The target is YokI, a putative ribonuclease from Eubacteriales, and the sequence used here may be just one domain of it. Its binding site is a mostly helical surface, and the binder is a nanobody. Every outcome below is inferred from predicted structures, and nothing was measured.

Target: MPKEYDIVEYGEKAPGFENHHGVMDKWLTENVDEYSSRAADSTSVRLTQDHHAQTKSIFQKWKIENFGFKGKVDWKNISPREIFNLSEQMFDAAGVPQNVRNDYYTELTSYLYKLLDKG

Starting nanobody: QVQLQESGGGLVQAGGSLRLSCAASGNSISPFIVGWYRQAPGKERELVASINTRGSTNYADSVKGRFTISRDNAKNTVYLQMNSLKPEDTAVYYCAAALDLFSPSPYLSLDEVNYWGQGTQVTVSS

Backbone model:
Amino acid sequence: MPKEYDIVEYGEKAPGFENHHGVMDKWLTENVDEYSSRAADSTSVRLTQDHHAQTKSIFQKWKIENFGFKGKVDWKNISPREIFNLSEQMFDAAGVPQNVRNDYYTELTSYLYKLLDKG
Amino acid sequence: QVQLQESGGGLVQAGGSLRLSCAASGNSISPFIVGWYRQAPGKERELVASINTRGSTNYADSVKGRFTISRDNAKNTVYLQMNSLKPEDTAVYYCAAALDLFSPSPYLSLDEVNYWGQGTQVTVSS
């Protein structure tokens, strides 16, 4: 049975849930040449719709604070440290347990190294 | 949250050895590049050694051949074996960790560090 906080491939859909890229998809697209936006096999965390909406609210607040209401994020100039901090704020908002975050980062790191090895 | 705690520092005569440990708690270090910085009085922090999630290592030129970094993810600990110690190695040694997102390089950049330890003093007497 699908559960909230499962680590899943982005394309693995389940009714009542949405798949969240813990490290933002756009950041990976702009900063990792081998990464393909929204790839079906990309690492994600299964969230309820309500929790996923809370991560989006955190992102919008962060965007306004750093780039203004009408500004666009300059993803290439967001450091790995800064994107990690944003990822943690979004995980906080969705109540993601620490062991799930660790598993997510471990799986993401493994995924990215596989892309680098093929490229 | 990861908390890093260093141990193994102390006073040693030149030519001696010490083994520093960096024990992590609160979460696993498995997705992190981990390394050791040191800071001598009046100097800036400098990277001594680092090790990425695949076990690849980086060393400062001044310690190559004398220091060895290793990691034991099962014990959630990173080690720095320091041999042939010199008075110039006297410093506070800090454990540091950064999420390993996409770098095959084991280099741990100061501006990427997510977590720091409190530091452990190493003093090498002549």
């Amino acid at each position: 049975m699908p559960k909230e906080y499962d680590i899943v491939e982005y394309g693995e859909k389940a009714p009542g849930f949405e798949n969240h890229h813990g490290v933002m998809d756009k950041w990976l697209t702009e900063n990792v040449d081998e990464y393909s936006s929204r790839a079906a096999d990309s690492t994600s965390v299964r969230l309820t719709q309500d929790h996923h909406a809370q991560t989006k609210s955190i992102f919008q607040k962060w965007k306004i604070e750093n780039f203004g209401f009408k500004g666009k994020v300059d993803w290439k100039n967001i450091s790995p440290r800064e994107i990690f901090n944003l990822s943690e704020q979004m995980f906080d908002a969705a109540g993601v347990p620490q062991n799930v975050r660790n598993d997510y980062y471990t799986e993401l790191t493994s995924y990215l190294y596989k892309l680098l090895d093929k490229g | 949250q990861v908390q890093l705690q260093e141990s193994g520092g102390g006073l040693v005569q030149a030519g001696g050895s010490l083994r520093l440990s960096c024990a992590a708690s609160g979460n696993s270090i498995s997705p992190f590049i981990v390394g050791w910085y040191r800071q001598a009085p009046g100097k800036e922090r400098e990277l001594v050694a680092s090790i990425n999630t695949r076990g690849s290592t980086n060393y400062a030129d001044s310690v190559k051949g004398r220091f060895t970094i290793s990691r034991d993810n099962a014990k959630n600990t990173v080690y720095l074996q320091m041999n042939s110690l010199k008075p110039e190695d006297t410093a506070v040694y800090y454990c540091a960790a950064a999420l390993d997102l996409f770098s095959p390089s084991p280099y741990l950049s100061l501006d990427e560090v997510n977590y720091w330890g409190q530091g452990t003093q190493v003093t090498v007497s002549s």

Residues are numbered sequentially along each chain, without an antibody numbering scheme. In the starting model, the nanobody's CDR1 lies along target N102, Y105 and T106, while CDR2 reaches T109, Y113 and D117. CDR3 spans target W27, V32, P80, F84, Y105, T109 and Y113. Each variant is made from the running best, initially this design, and compared with it.

Q: True or false: the Y107R variant, mutated in CDR3, would outperform the starting design in binding the target.

A: True, it is predicted to outperform it, and Y107R is carried forward. Neither tyrosine nor arginine makes steady contact with the target. Binder V113 gains a backbone hydrogen bond to target R81, so the benefit may be indirect, through the shape of the loop.

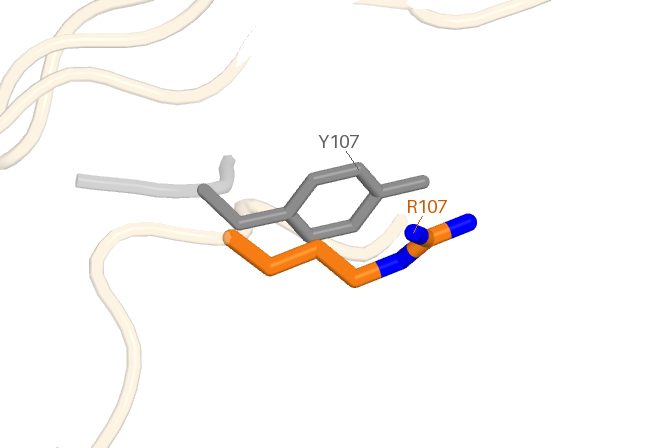
Y107R, with no target residue near enough to draw; close-ups show the old side chain in gray, the new in orange and target residues in blue. Here and below, any dashes link polar atoms that lie close in one sampled model; some don't hold up in repeat predictions, and the text doesn't count them.

Q: Does D100G, in CDR3, weaken or strengthen the modelled association with the target?

A: It weakens it greatly. The aspartate rests against target T109 and Y113 and hydrogen-bonds to Y113. Glycine keeps only the backbone hydrogen bond to T109, and contacts with target Q98, P80 and R81 also disappear. The side chain probably helps seat the whole loop.

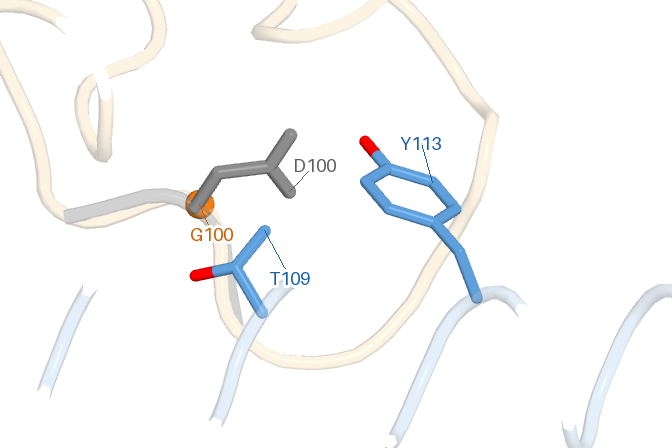
D100G beside target T109 and Y113.

Q: Can you tell me whether D100E improves or worsens predicted binding?

A: It worsens it. Glutamate preserves the charge, the hydrogen bonds and the packing against target Y113, but no longer nestles against T109. Binder L101 also shifts from target P80 to V23. The extra methylene seems to spoil a close fit.

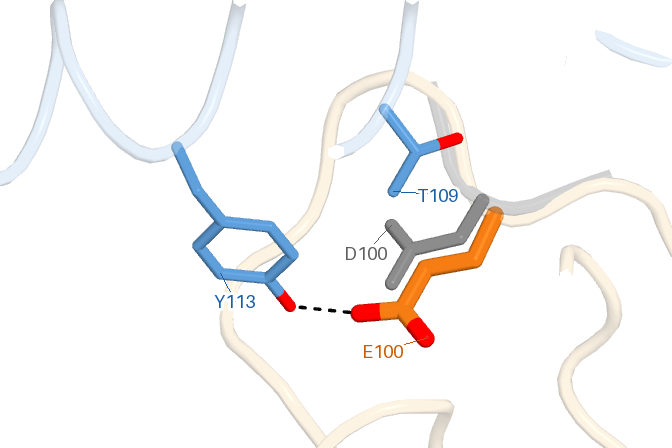
D100E with target T109 and Y113.

Q: Is complex formation expected to be favoured or disfavoured by P31G, in CDR1?

A: Strongly disfavoured. Proline lies against the ring of target Y105, whereas the glycine variant cannot be placed reliably on the target. Glycine removes both a nonpolar surface and a backbone restraint, and either loss could matter.

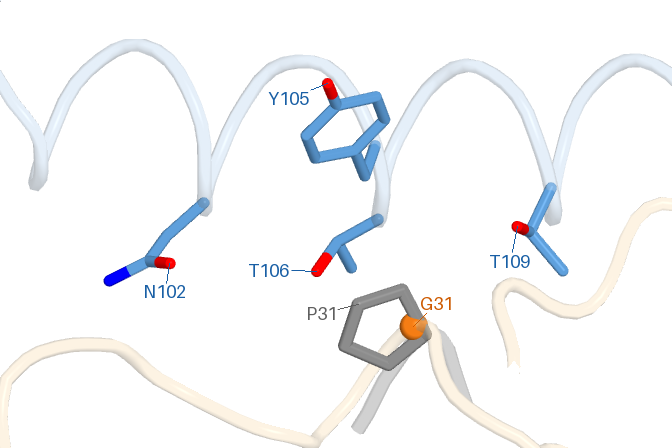
P31G near target N102, Y105, T106 and T109.

Q: What happens to predicted affinity when D100T is introduced into CDR3?

A: It falls sharply. Threonine holds none of the aspartate's contacts with target T109 and Y113. Binder L101 again trades target P80 for V23, and the backbone bond to R81 goes. A short, branched, neutral side chain appears unable to replace this carboxylate.

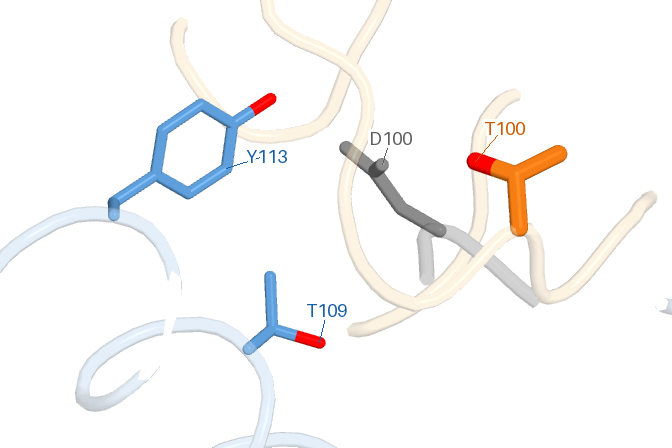
D100T next to target T109 and Y113.

Q: True or false: the CDR1 variant S28A/P31L would outperform the running best in binding the target.

A: False, it is predicted to underperform by a wide margin. Binder S28 only grazes target N102 in the running best, while P31 meets Y105, and the variant finds no dependable binding position. Losing the proline is a plausible cause, given P31G, but the two mutations are not separated here.

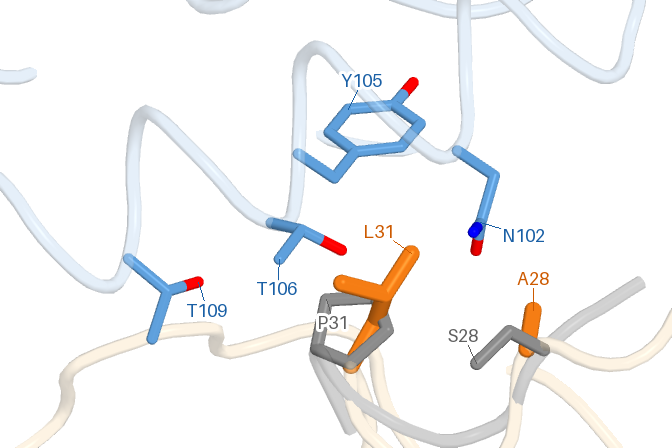
S28A/P31L laid onto the earlier design's pose, with target N102, Y105, T106 and T109.

Q: Does T53K/L99V, spanning CDR2 and CDR3, weaken or strengthen the computed association?

A: It weakens it severely, leaving the binder's placement uncertain. Binder T53 sits against target T109, and L99 against F84 and Y105. A long, charged lysine could crowd the helix, and the shorter valine could fall short of the aromatic rings. Either or both may be responsible.

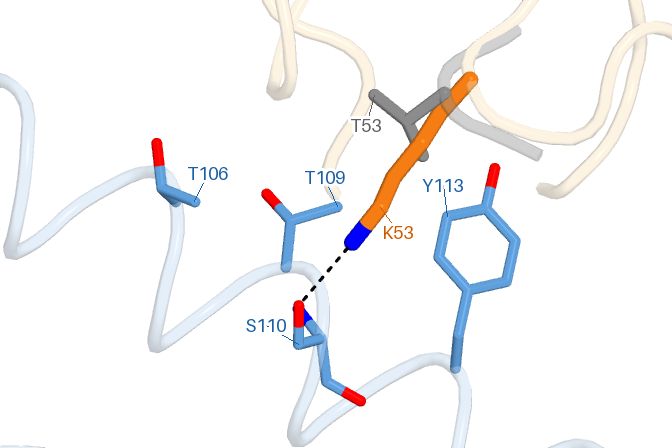
T53K among target T106, T109, S110 and Y113.

Q: Can you tell me whether P31N, in CDR1, improves or worsens modelled binding?

A: It worsens it greatly. With polar asparagine replacing the proline against target Y105, no trustworthy arrangement of the complex emerges. Glycine, asparagine and leucine (the last alongside S28A) share this result, which suggests that proline's compact, rigid ring is what suits the position.

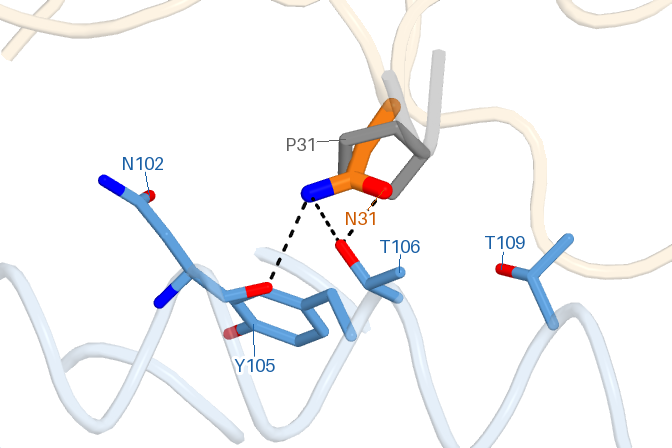
P31N facing target N102, Y105, T106 and T109.

Q: Is predicted complex formation favoured or disfavoured by E112M, in CDR3?

A: Favoured, and E112M joins Y107R in the running best. Both side chains lean on target P80, but methionine offers that nonpolar ring a greasy partner without a charge to shield from water. This may explain a gain that comes despite lost hydrogen bonds from binder N27 to target Q98 and from binder V113 to target R81.

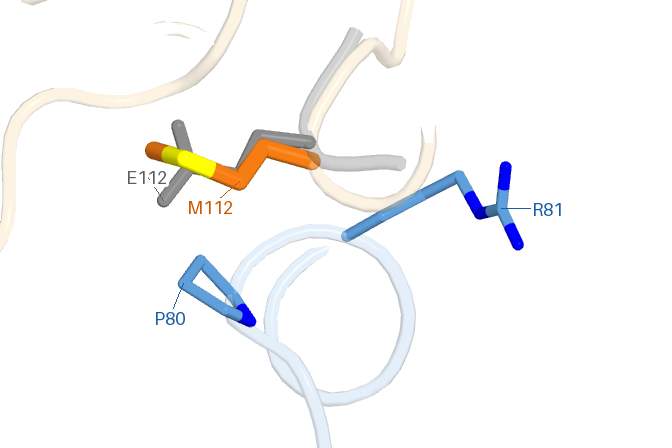
E112M beside target P80 and R81.

Q: What happens to expected affinity when N114D is introduced into CDR3?

A: It drops steeply. The asparagine lies against target F84, and with aspartate the model cannot settle on a binding position. The two are nearly the same shape, so the likely trouble is a negative charge beside the aromatic ring, or the loss of the amide's hydrogen-bond donor.

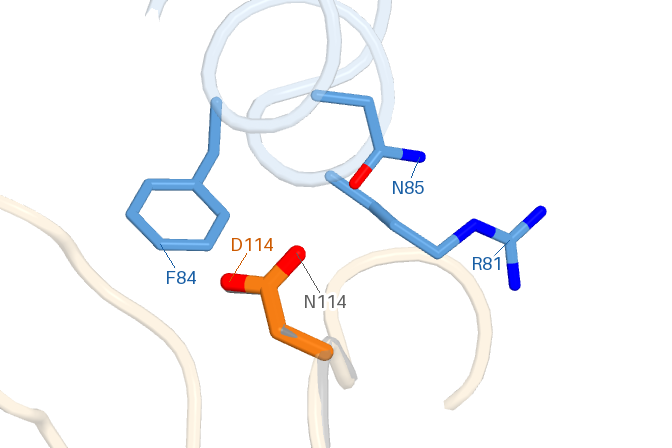
N114D laid onto the earlier design's pose, with target R81, F84 and N85.

Q: True or false: the CDR3 variant L101D would outperform the running best in binding the target.

A: False, it is predicted to do far worse. Leucine now sits against target V23 and W27, whereas aspartate merely brushes P80. Neighbouring binder F102 moves from target L116 to T109. A carboxylate probably pays heavily for giving up water in such a hydrophobic patch.

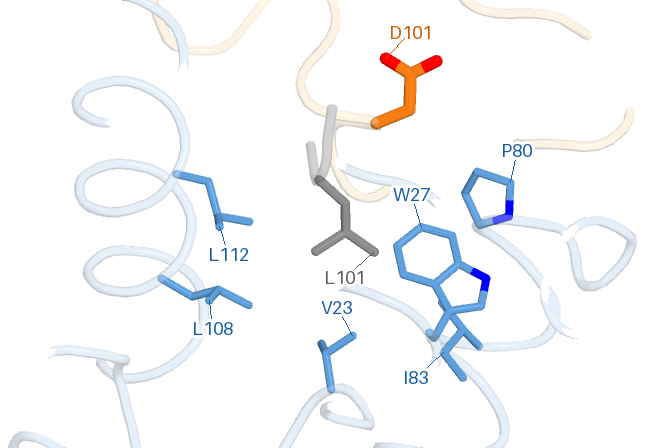
L101D among target V23, W27, P80, I83, L108 and L112.

Q: With E112M now in place, does D100E weaken or strengthen the predicted association?

A: It weakens it. As before, glutamate keeps the hydrogen bonds but gives up packing against target T109. Binder F32 also loses target F84, and binder F102 exchanges L116 for W27. Seeing this in two backgrounds supports the idea that length matters here as well as charge.

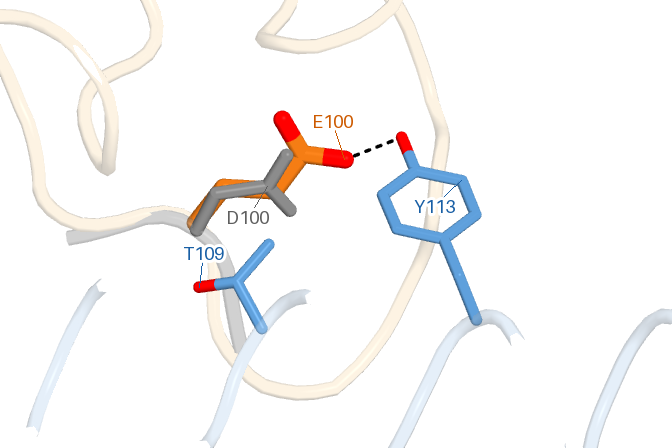
D100E in the E112M background, with target T109 and Y113.

Q: Can you tell me whether L99Q/N114R, both in CDR3, improves or worsens computed binding?

A: It worsens it greatly, and the variant has no reliable docked position. Both original residues touch target F84, and L99 also reaches Y105. Glutamine makes a hydrophobic contact polar, while arginine adds bulk and positive charge near target R81. Their separate effects are unknown.

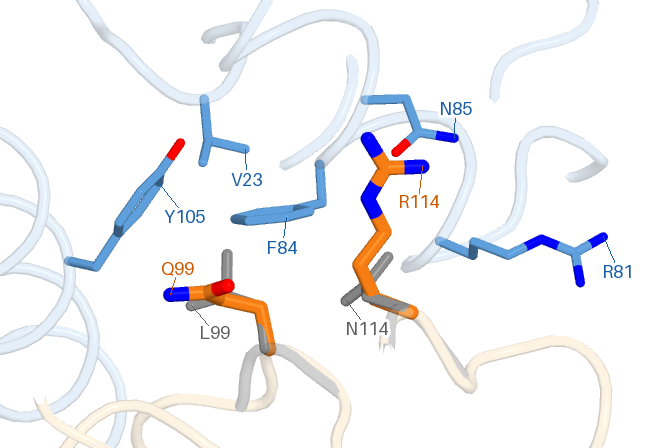
L99Q/N114R laid onto the earlier design's pose, with target V23, R81, F84, N85 and Y105.

Q: Is modelled complex formation favoured or disfavoured by S28G, in CDR1?

A: Neither; it is about the same, and the running best keeps its serine. The hydrogen bond to target N102 comes from the backbone, so glycine can make it too. Binder N27 picks up packing against target Q98, with no clear benefit.

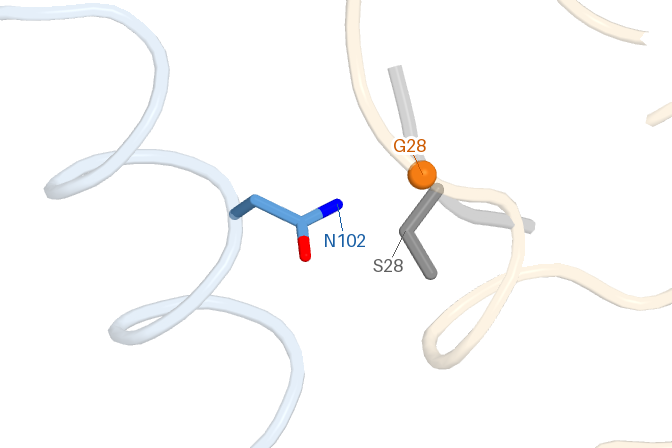
S28G next to target N102.

Q: What happens to predicted affinity when L101I/F102S is introduced into CDR3?

A: It rises, and both mutations are carried forward. Isoleucine keeps leucine's contacts with target V23 and W27 and adds L112. Serine gives up phenylalanine's packing against target V32 and L116, only skimming W27, N31, V32 and P80. Binder N114 gains a hydrogen bond to the backbone of target R81. The smaller serine may let isoleucine settle deeper, but neither mutation is tested alone.

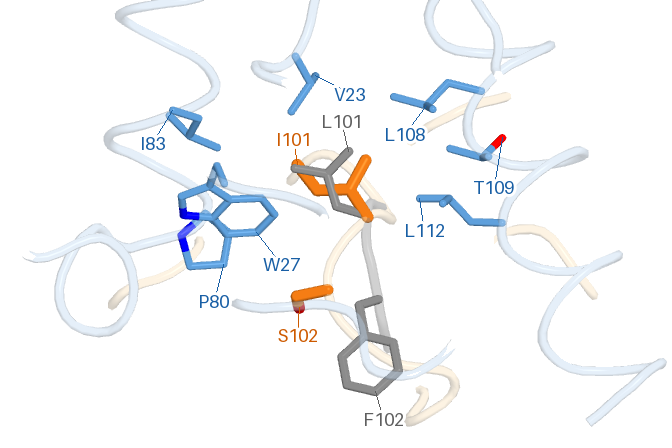
L101I/F102S with target V23, W27, P80, I83, L108, T109 and L112.

Q: True or false: the CDR3 variant P104Q would outperform the running best in binding the target.

A: False, the two are predicted to roughly tie, so the proline stays. Glutamine keeps the contact with target L116 and adds Y113. Binder N27 and L110 gain hydrogen bonds to target Q98 and R81, respectively, while binder N114 loses its hold on R81. These changes may simply cancel out.

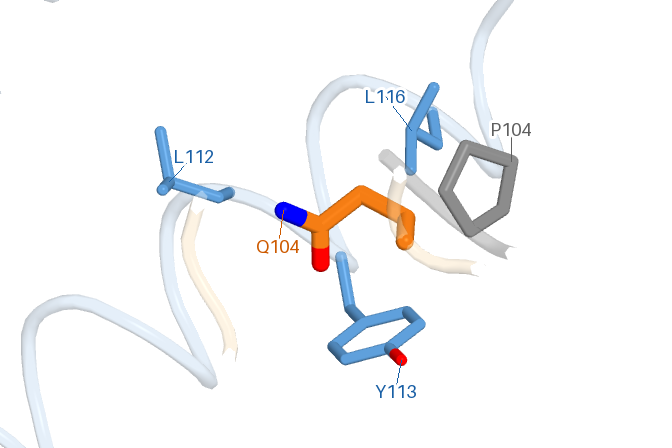
P104Q beside target L112, Y113 and L116.

The best design overall is L101I/F102S/Y107R/E112M, which is predicted to bind far better than the start and has a confidently modelled interface.

Final nanobody: QVQLQESGGGLVQAGGSLRLSCAASGNSISPFIVGWYRQAPGKERELVASINTRGSTNYADSVKGRFTISRDNAKNTVYLQMNSLKPEDTAVYYCAAALDISSPSPRLSLDMVNYWGQGTQVTVSS

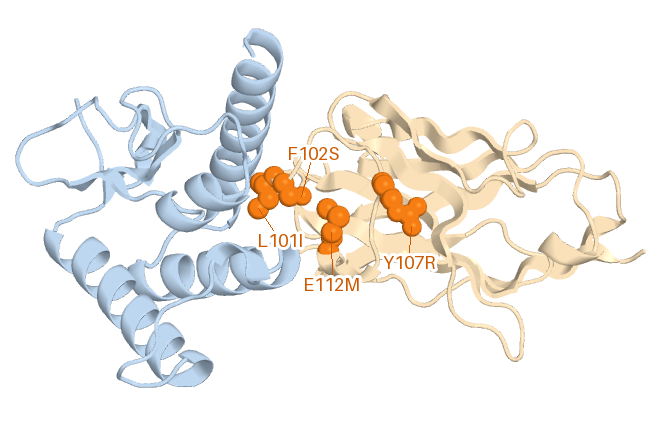
The final complex, with the target in pale blue, the binder in pale orange and side chains that differ from the start as orange spheres.

For this target, the predictions favour close nonpolar packing with a few well-fitted polar groups. On the binder, that means proline at 31 against target Y105, aspartate at 100 against T109 and Y113, and neutral asparagine at 114 beside F84 and R81. They also favour a hydrophobic side chain at 101 for the patch formed by target V23, W27 and L112, and methionine over glutamate at 112 against P80.

Binder L99, against target F84 and Y105, looks worth keeping, though it is only ever changed in pairs. Binder R54 forms a salt bridge with target D117 but goes untested. Arginine at 107 seems to help indirectly. There appears to be more freedom at 28, which bonds through its backbone, at 104, which accepts glutamine, and at 102, where serine serves alongside I101.

The predictions argue against replacing binder P31, lengthening or trimming D100, and putting a negative charge at 101 or 114.